# Minibinder variants against a GIY-YIG domain-containing protein

The site on this GIY-YIG domain-containing protein mixes aliphatic and aromatic side chains with charged residues and exposed backbone. A binder has to cover the greasy parts without leaving buried polar groups unpaired. The candidate here is a helical minibinder of 85 residues. All structures and outcomes below are model predictions, not experimental results.

Target sequence: MKQAYIYILFNKPNGTLYVGVTSNLIKRIYEHKNKVADGFTKKYGVDKLGYYEIFDDIENAILRDKQLKGGSRAKKLELIINSNPNWRDLYEDLV

Starting binder: SQEELREDLDVWVAGIKKLFGPFKKEFGLGKEEAKRVDRLAIEYFKSVVRYFIERGQPELLEELKEKVRKHLGEKVLEEVLKEFQ

This is the structural model for those sequences.
Amino acid sequence: MKQAYIYILFNKPNGTLYVGVTSNLIKRIYEHKNKVADGFTKKYGVDKLGYYEIFDDIENAILRDKQLKGGSRAKKLELIINSNPNWRDLYEDLV
Amino acid sequence: SQEELREDLDVWVAGIKKLFGPFKKEFGLGKEEAKRVDRLAIEYFKSVVRYFIERGQPELLEELKEKVRKHLGEKVLEEVLKEFQ
Repeated sequence: MKQAYIYILFNKPNGTLYVGVTSNLIKRIYEHKNKVADGFTKKYGVDKLGYYEIFDDIENAILRDKQLKGGSRAKKLELIINSNPNWRDLYEDLV
Repeated sequence: SQEELREDLDVWVAGIKKLFGPFKKEFGLGKEEAKRVDRLAIEYFKSVVRYFIERGQPELLEELKEKVRKHLGEKVLEEVLKEFQ
């Protein structure tokens, strides 16, 4: 079974946030960094990985993506800060 | 603020485009899994519509409809929107 990921991108500490879902985290973040993925992240320069979660099924990942998008900015910031307080680009740990 | 709601719109639109387009292909879903994802995609869109209605944003809701129309198709768009009229 193929794993699914939800992720939160940022452009700078406490900056603009983007929530997404994908089957291939490394590939998707690379696409964002090269400005060939999504108009939003290209427009706002949002290409650093601040937080992610791994799911064993796509349905739970979709539900989590919906929950995060519908939730507060403060909740998304809390997720990043709790596990990534120094605002590192976590992509560097994956590659 | 109005700028944050516009960012939310763009983020939600990106999600809709993915769910109604390439996402099923990316995961190589079987027929039954694809049906379940289709139902989730419809509920996802309903949640987006509700999100902007609850925040009193009819102009952003119209923009949402226009941005997703070609991805959902007119039939699906009209069917979902009936629940909110």

Each variant is made from the current lead and compared with it, beginning with the starting binder. Residues belong to the binder unless marked as the target's.

## p.Lys18Arg and p.Phe23Leu

Lys18 in helix 1 sits near the like-charged target Arg28, while Phe23 in helix 2 rests on target Val21, Ile58 and Ile62. The variant is far superior by the score and becomes the current lead. Arg18 hydrogen-bonds to the backbone of target Val21 and lies against target Arg28 despite their shared charge. Leu23 keeps the same hydrophobic partners. Arginine's reach and leucine's fit may both contribute.

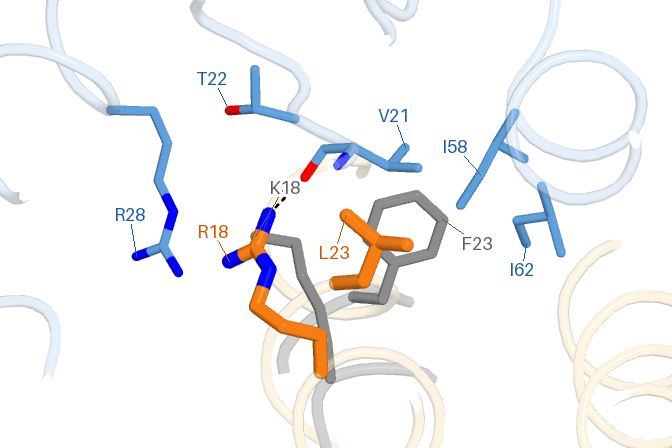
p.Lys18Arg and p.Phe23Leu, with old side chains gray, new ones orange, and target Val21, Arg28, Ile58 and Ile62 blue. Dashes in these pictures mark polar contacts in a single prediction; the description keeps to bonds found in a majority of the models.

## p.Leu19Phe and p.Leu29Asp

Leu19 in helix 1 contacts target Ile62, and the loop residue Leu29 grazes target Ile58. Together, these mutations are predicted to impair binding severely. No reliable pose emerges, though a bulky ring or a new charge could plausibly disrupt this aliphatic patch.

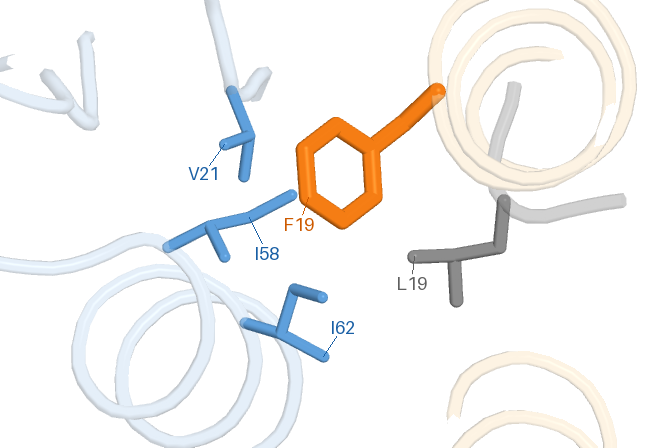
p.Leu19Phe, overlaid on the earlier pose beside target Val21, Ile58 and Ile62.

## p.Glu33Ile and p.Tyr44His

In helix 3, Glu33 lies near the like-charged target Glu59. Tyr44 hydrogen-bonds to target Asp65 and Lys69 and leans on target Lys66. By the score, this variant is far inferior. Ile33 meets target Met1, and His44 touches target Lys66 and Lys69 without the hydrogen bonds. Helix 1 also loses contacts. The shorter histidine may fit less well, although Ile33 could share the blame.

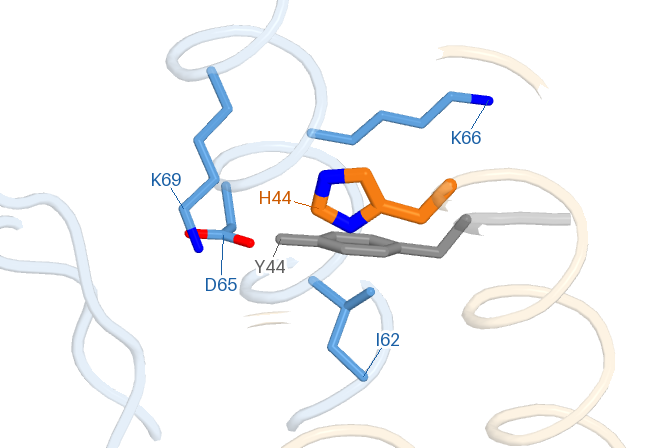
p.Tyr44His with target Ile62, Asp65, Lys66 and Lys69.

## p.Val11Ser and p.Glu83Asp

Val11 in helix 1 touches target Tyr18, Phe40 and Lys69, whereas Glu83 in helix 5 has no stable target contact. The pair is predicted to improve binding, and both mutations are carried forward. Ser11 keeps only target Phe40, and Asp83 stays off the interface. Asp10 gains contact with target Tyr44, and Leu29 with target Ile58, while some contacts with target Lys66 and Lys69 disappear. A smaller residue may let the helix settle differently, but the contacts give no clear explanation.

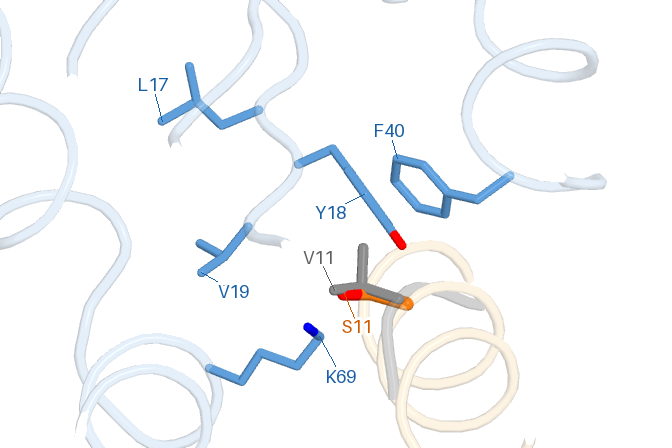
p.Val11Ser with target Tyr18, Phe40 and Lys69.

## p.Glu7Gln and p.Glu26Ile

Glu7 in helix 1 rests on target Tyr44. Glu26 in helix 2 hydrogen-bonds to target Thr22 and Ser23 and, through its backbone, to target Lys2. The result is far inferior by the score. Gln7 retains its contact, but Ile26 keeps only the backbone bond. Losing the carboxylate's hydrogen bonds is the likelier cause.

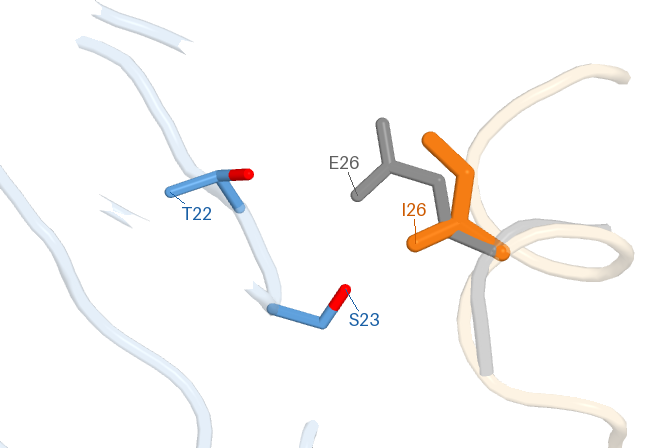
p.Glu26Ile beside target Thr22 and Ser23.

## p.Glu7Gly and p.Glu33Asp

Glu7 lies against target Tyr44, and Glu33 brushes target Met1. Shortening both is predicted to impair binding. Gly7 only skims target Phe40 and Tyr44, and Asp33 has no lasting partner. Glycine may cost both packing and helix stability.

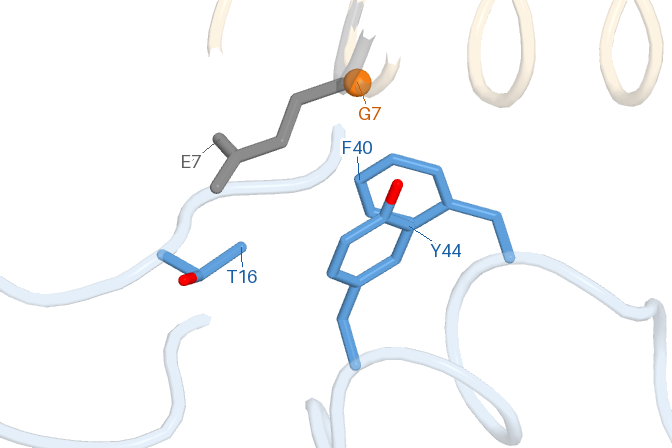
p.Glu7Gly near target Thr16, Phe40 and Tyr44.

## p.Glu26Met and p.Glu43Leu

Glu26 bonds to target Lys2, Thr22 and Ser23, while Glu43 in helix 3 just reaches target Lys66. This combination is far inferior by the score. It cannot be placed reliably on the target, perhaps because methionine cannot replace the carboxylate's hydrogen bonds.

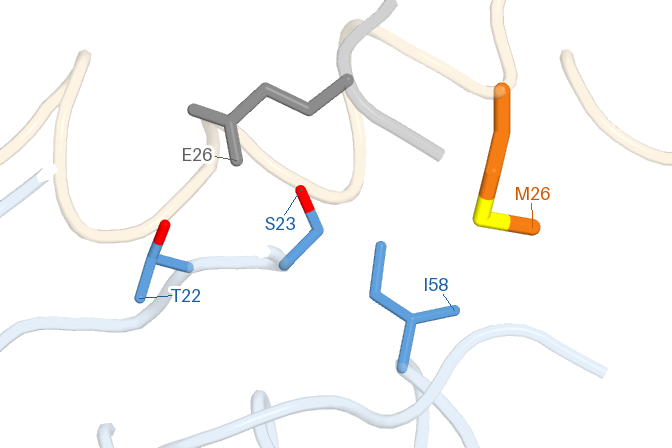
p.Glu26Met, overlaid on the earlier pose near target Thr22, Ser23 and Ile58.

## p.Asp10Glu and p.Lys17Leu

In helix 1, Asp10 forms a salt bridge with target Lys43, hydrogen-bonds to target Tyr44 and touches target Phe40. Lys17 has no persistent target contact. The mutations are predicted to impair binding. Glu10 keeps the same interactions, and Leu17 adds none. Trp12 and Ala14 lose target Gly70 and Tyr18 respectively, so the longer acid may displace the helix, but the cause is uncertain.

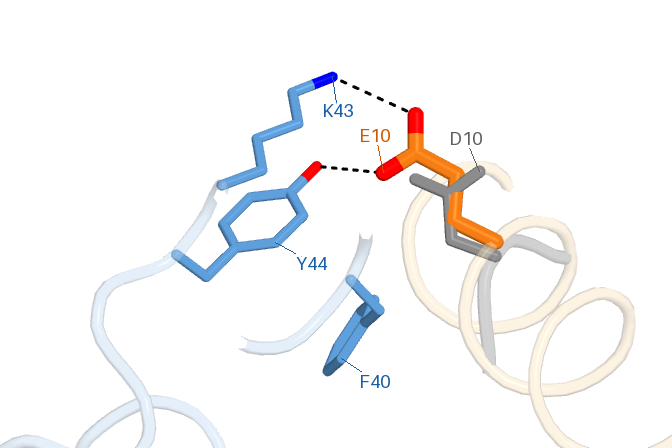
p.Asp10Glu with target Phe40, Lys43 and Tyr44.

## p.Arg18Glu and p.Phe27Ser

Arg18 bonds to the backbone of target Val21, and Phe27 in helix 2 nestles among target Lys2, Ala4, Thr22, Ser23 and Ile58. The score rates this variant far inferior. Glu18 keeps a bond to that backbone, adding a salt bridge with target Arg28 and hydrogen bonds to target Tyr7 and Tyr18. Ser27 only bonds to target Ser23, and Glu26 loses some of its bonds. Removing the ring probably outweighs any benefit from charge pairing.

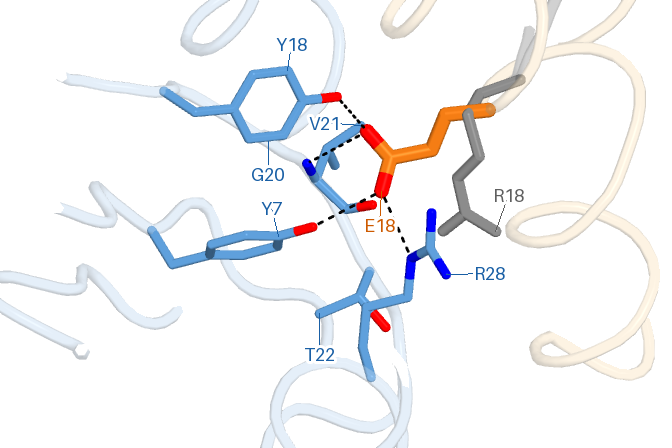
p.Arg18Glu among target Tyr7, Tyr18, Val21 and Arg28.

## p.Trp12Gln and p.Leu40His

Trp12 in helix 1 covers target Lys69 and Gly70, and Leu40 in helix 3 contacts target Glu59, Ile62 and Leu63. Replacing both is predicted to impair binding. Gln12 hardly reaches target Lys69. His40 keeps leucine's partners and hydrogen-bonds to target Glu59, but binder Tyr44 loses its bond to target Asp65. Reduced hydrophobic cover at either position could be responsible.

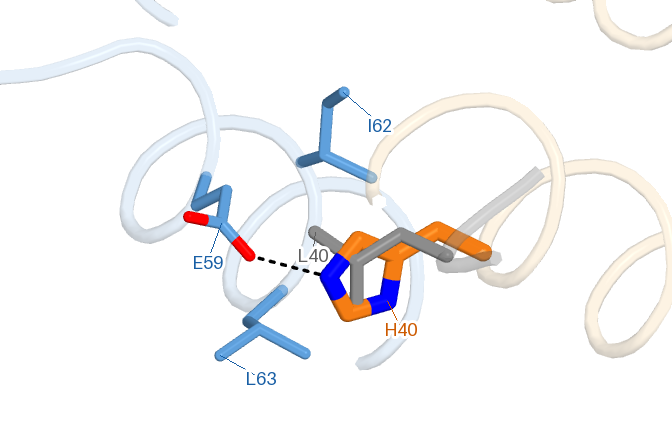
p.Leu40His with target Glu59, Ile62 and Leu63.

## p.Glu26Tyr and p.Glu33Leu

The Glu26 side chain engages target Thr22 and Ser23, while Glu33 lightly touches target Met1. The variant is far inferior by the score and has no dependable pose. A large ring may be unable to occupy the carboxylate's polar niche, though Leu33's role is unresolved.

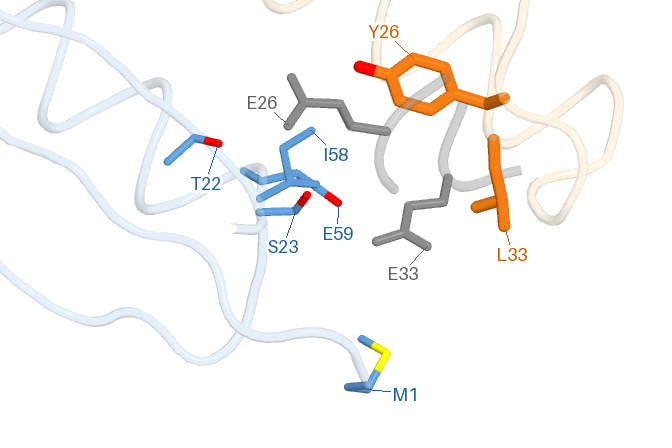
p.Glu26Tyr and p.Glu33Leu, overlaid on the earlier pose with target Met1, Thr22, Ser23 and Glu59.

## p.Trp12Gln and p.Phe27His

Trp12 lies over target Lys69 and Gly70, and Phe27 fills the space around target Ala4 and Ile58. These mutations are predicted to impair binding greatly. Gln12 bonds to the backbone of target Lys69. His27 keeps target Lys2, Ser23 and Ile58 but loses target Ala4 and Thr22, while Leu29 and Val37 leave target Ile58. A smaller, polar ring seems a poor substitute here, and losing tryptophan may add to the cost.

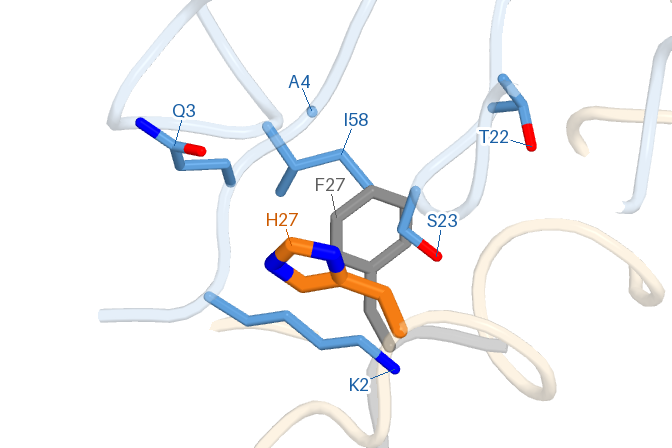
p.Phe27His among target Lys2, Ala4, Thr22, Ser23 and Ile58.

## p.Trp12Gln and p.Arg18Asp

Trp12 contacts target Lys69 and Gly70, and Arg18 spans target Val21 and Arg28. By the score, the variant is inferior. Gln12 again bonds to the backbone of target Lys69. Asp18 loses arginine's contacts and approaches the like-charged target Asp38, while Leu23 slips off target Ile58 and Ile62. Aspartate is probably too short to reach the target strand, although its effect is not isolated.

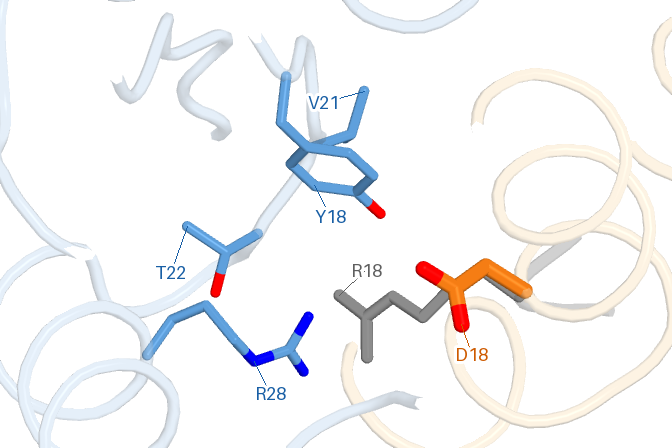
p.Arg18Asp near target Tyr18, Val21, Thr22 and Arg28.

## p.Lys24Pro and p.Lys75Glu

Neither Lys24 in helix 2 nor Lys75 in helix 5 consistently touches the target. The pair is predicted to impair binding sharply. The binder adopts a different pose, with Pro24 against target Val21 and Ile62 and Glu75 still off the interface. Proline lacks a backbone hydrogen-bond donor and may distort helix 2.

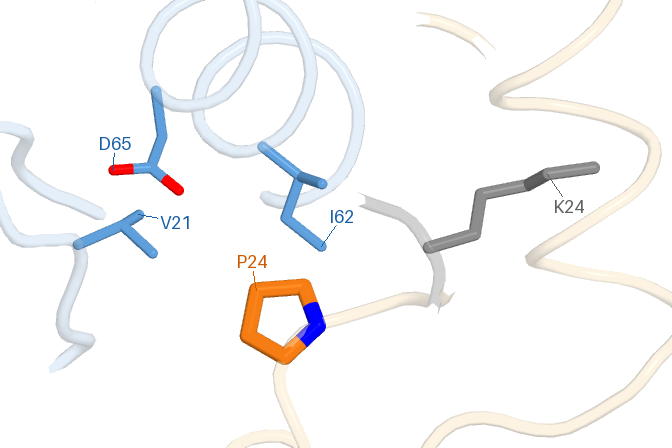
p.Lys24Pro near target Val21, Ile62 and Asp65, with the old binder overlaid on the new pose.

## p.Glu4Tyr and p.Tyr44His

Glu4 in helix 1 has no regular target partner. Binder Tyr44 hydrogen-bonds to target Asp65 and rests on target Lys66. This variant is inferior by the score. Tyr4 reaches target Arg73, and His44 bonds to target Asp65 and the backbone of target Lys66. Despite these bonds, Trp12 and Ala14 lose contacts, as in the earlier histidine variant. The shorter ring may alter how the binder sits.

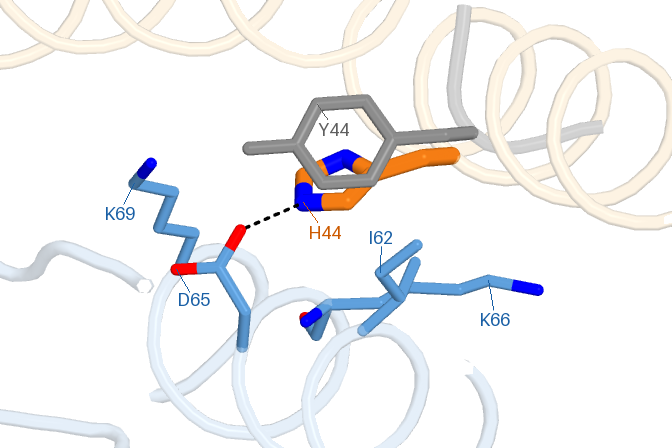
p.Tyr44His beside target Ile62, Asp65, Lys66 and Lys69.

## p.Gly15Met and p.Ser47Ala

Gly15 in helix 1 makes only glancing contact with target Lys69, as Ser47 in helix 3 does with target Lys66. The mutations are predicted to improve binding, and the variant becomes the current lead. Met15 extends onto target Val21 and Asp65, Ala47 remains peripheral, and Val37 loses target Ile62. Methionine probably fills empty space, and both new residues may stabilize their helices.

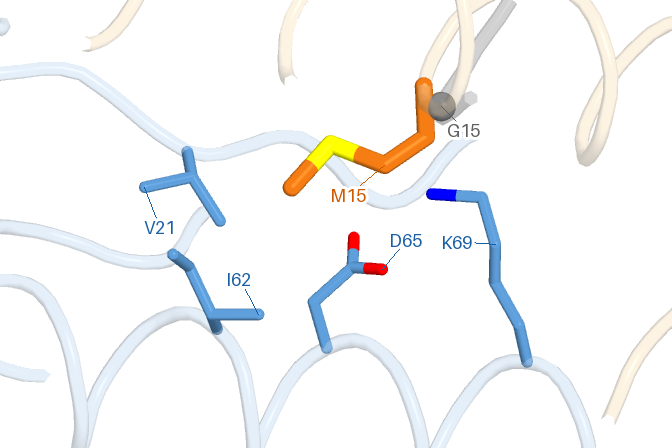
p.Gly15Met with target Val21, Ile62, Asp65 and Lys69.

## What the target wants from a binder

The best design carries p.Val11Ser, p.Gly15Met, p.Lys18Arg, p.Phe23Leu, p.Ser47Ala and p.Glu83Asp. It is far superior to the start by the score, and its interface is confidently predicted.

Final binder: SQEELREDLDSWVAMIKRLFGPLKKEFGLGKEEAKRVDRLAIEYFKAVVRYFIERGQPELLEELKEKVRKHLGEKVLEEVLKDFQ

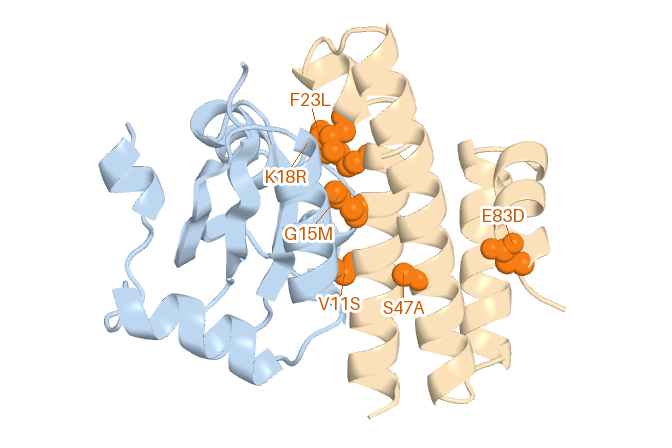
The final complex, with the target pale blue, the binder pale orange and side chains that differ from the start as orange spheres.

The predictions favor hydrophobic cover around target Val21, Ile58 and Ile62, supplied by Met15, Leu19, Leu23, Phe27 and Leu40, with Trp12 over target Lys69 and Gly70. Around this core they favor polar groups of suitable reach: Glu26 for target Thr22 and Ser23, Arg18 for the backbone of target Val21, Asp10 for target Lys43, and Tyr44 for target Asp65. Arg36, which is never varied, pairs with target Glu59, and a small serine suffices at position 11.

The predictions disfavor hydrophobic or aromatic replacements for Glu26, smaller polar residues at 27, histidine at 44, and helix breakers at 7 or 24. New salt bridges and hydrogen bonds do not appear to repay lost packing. Because every variant pairs two mutations, these preferences for single positions remain inferences.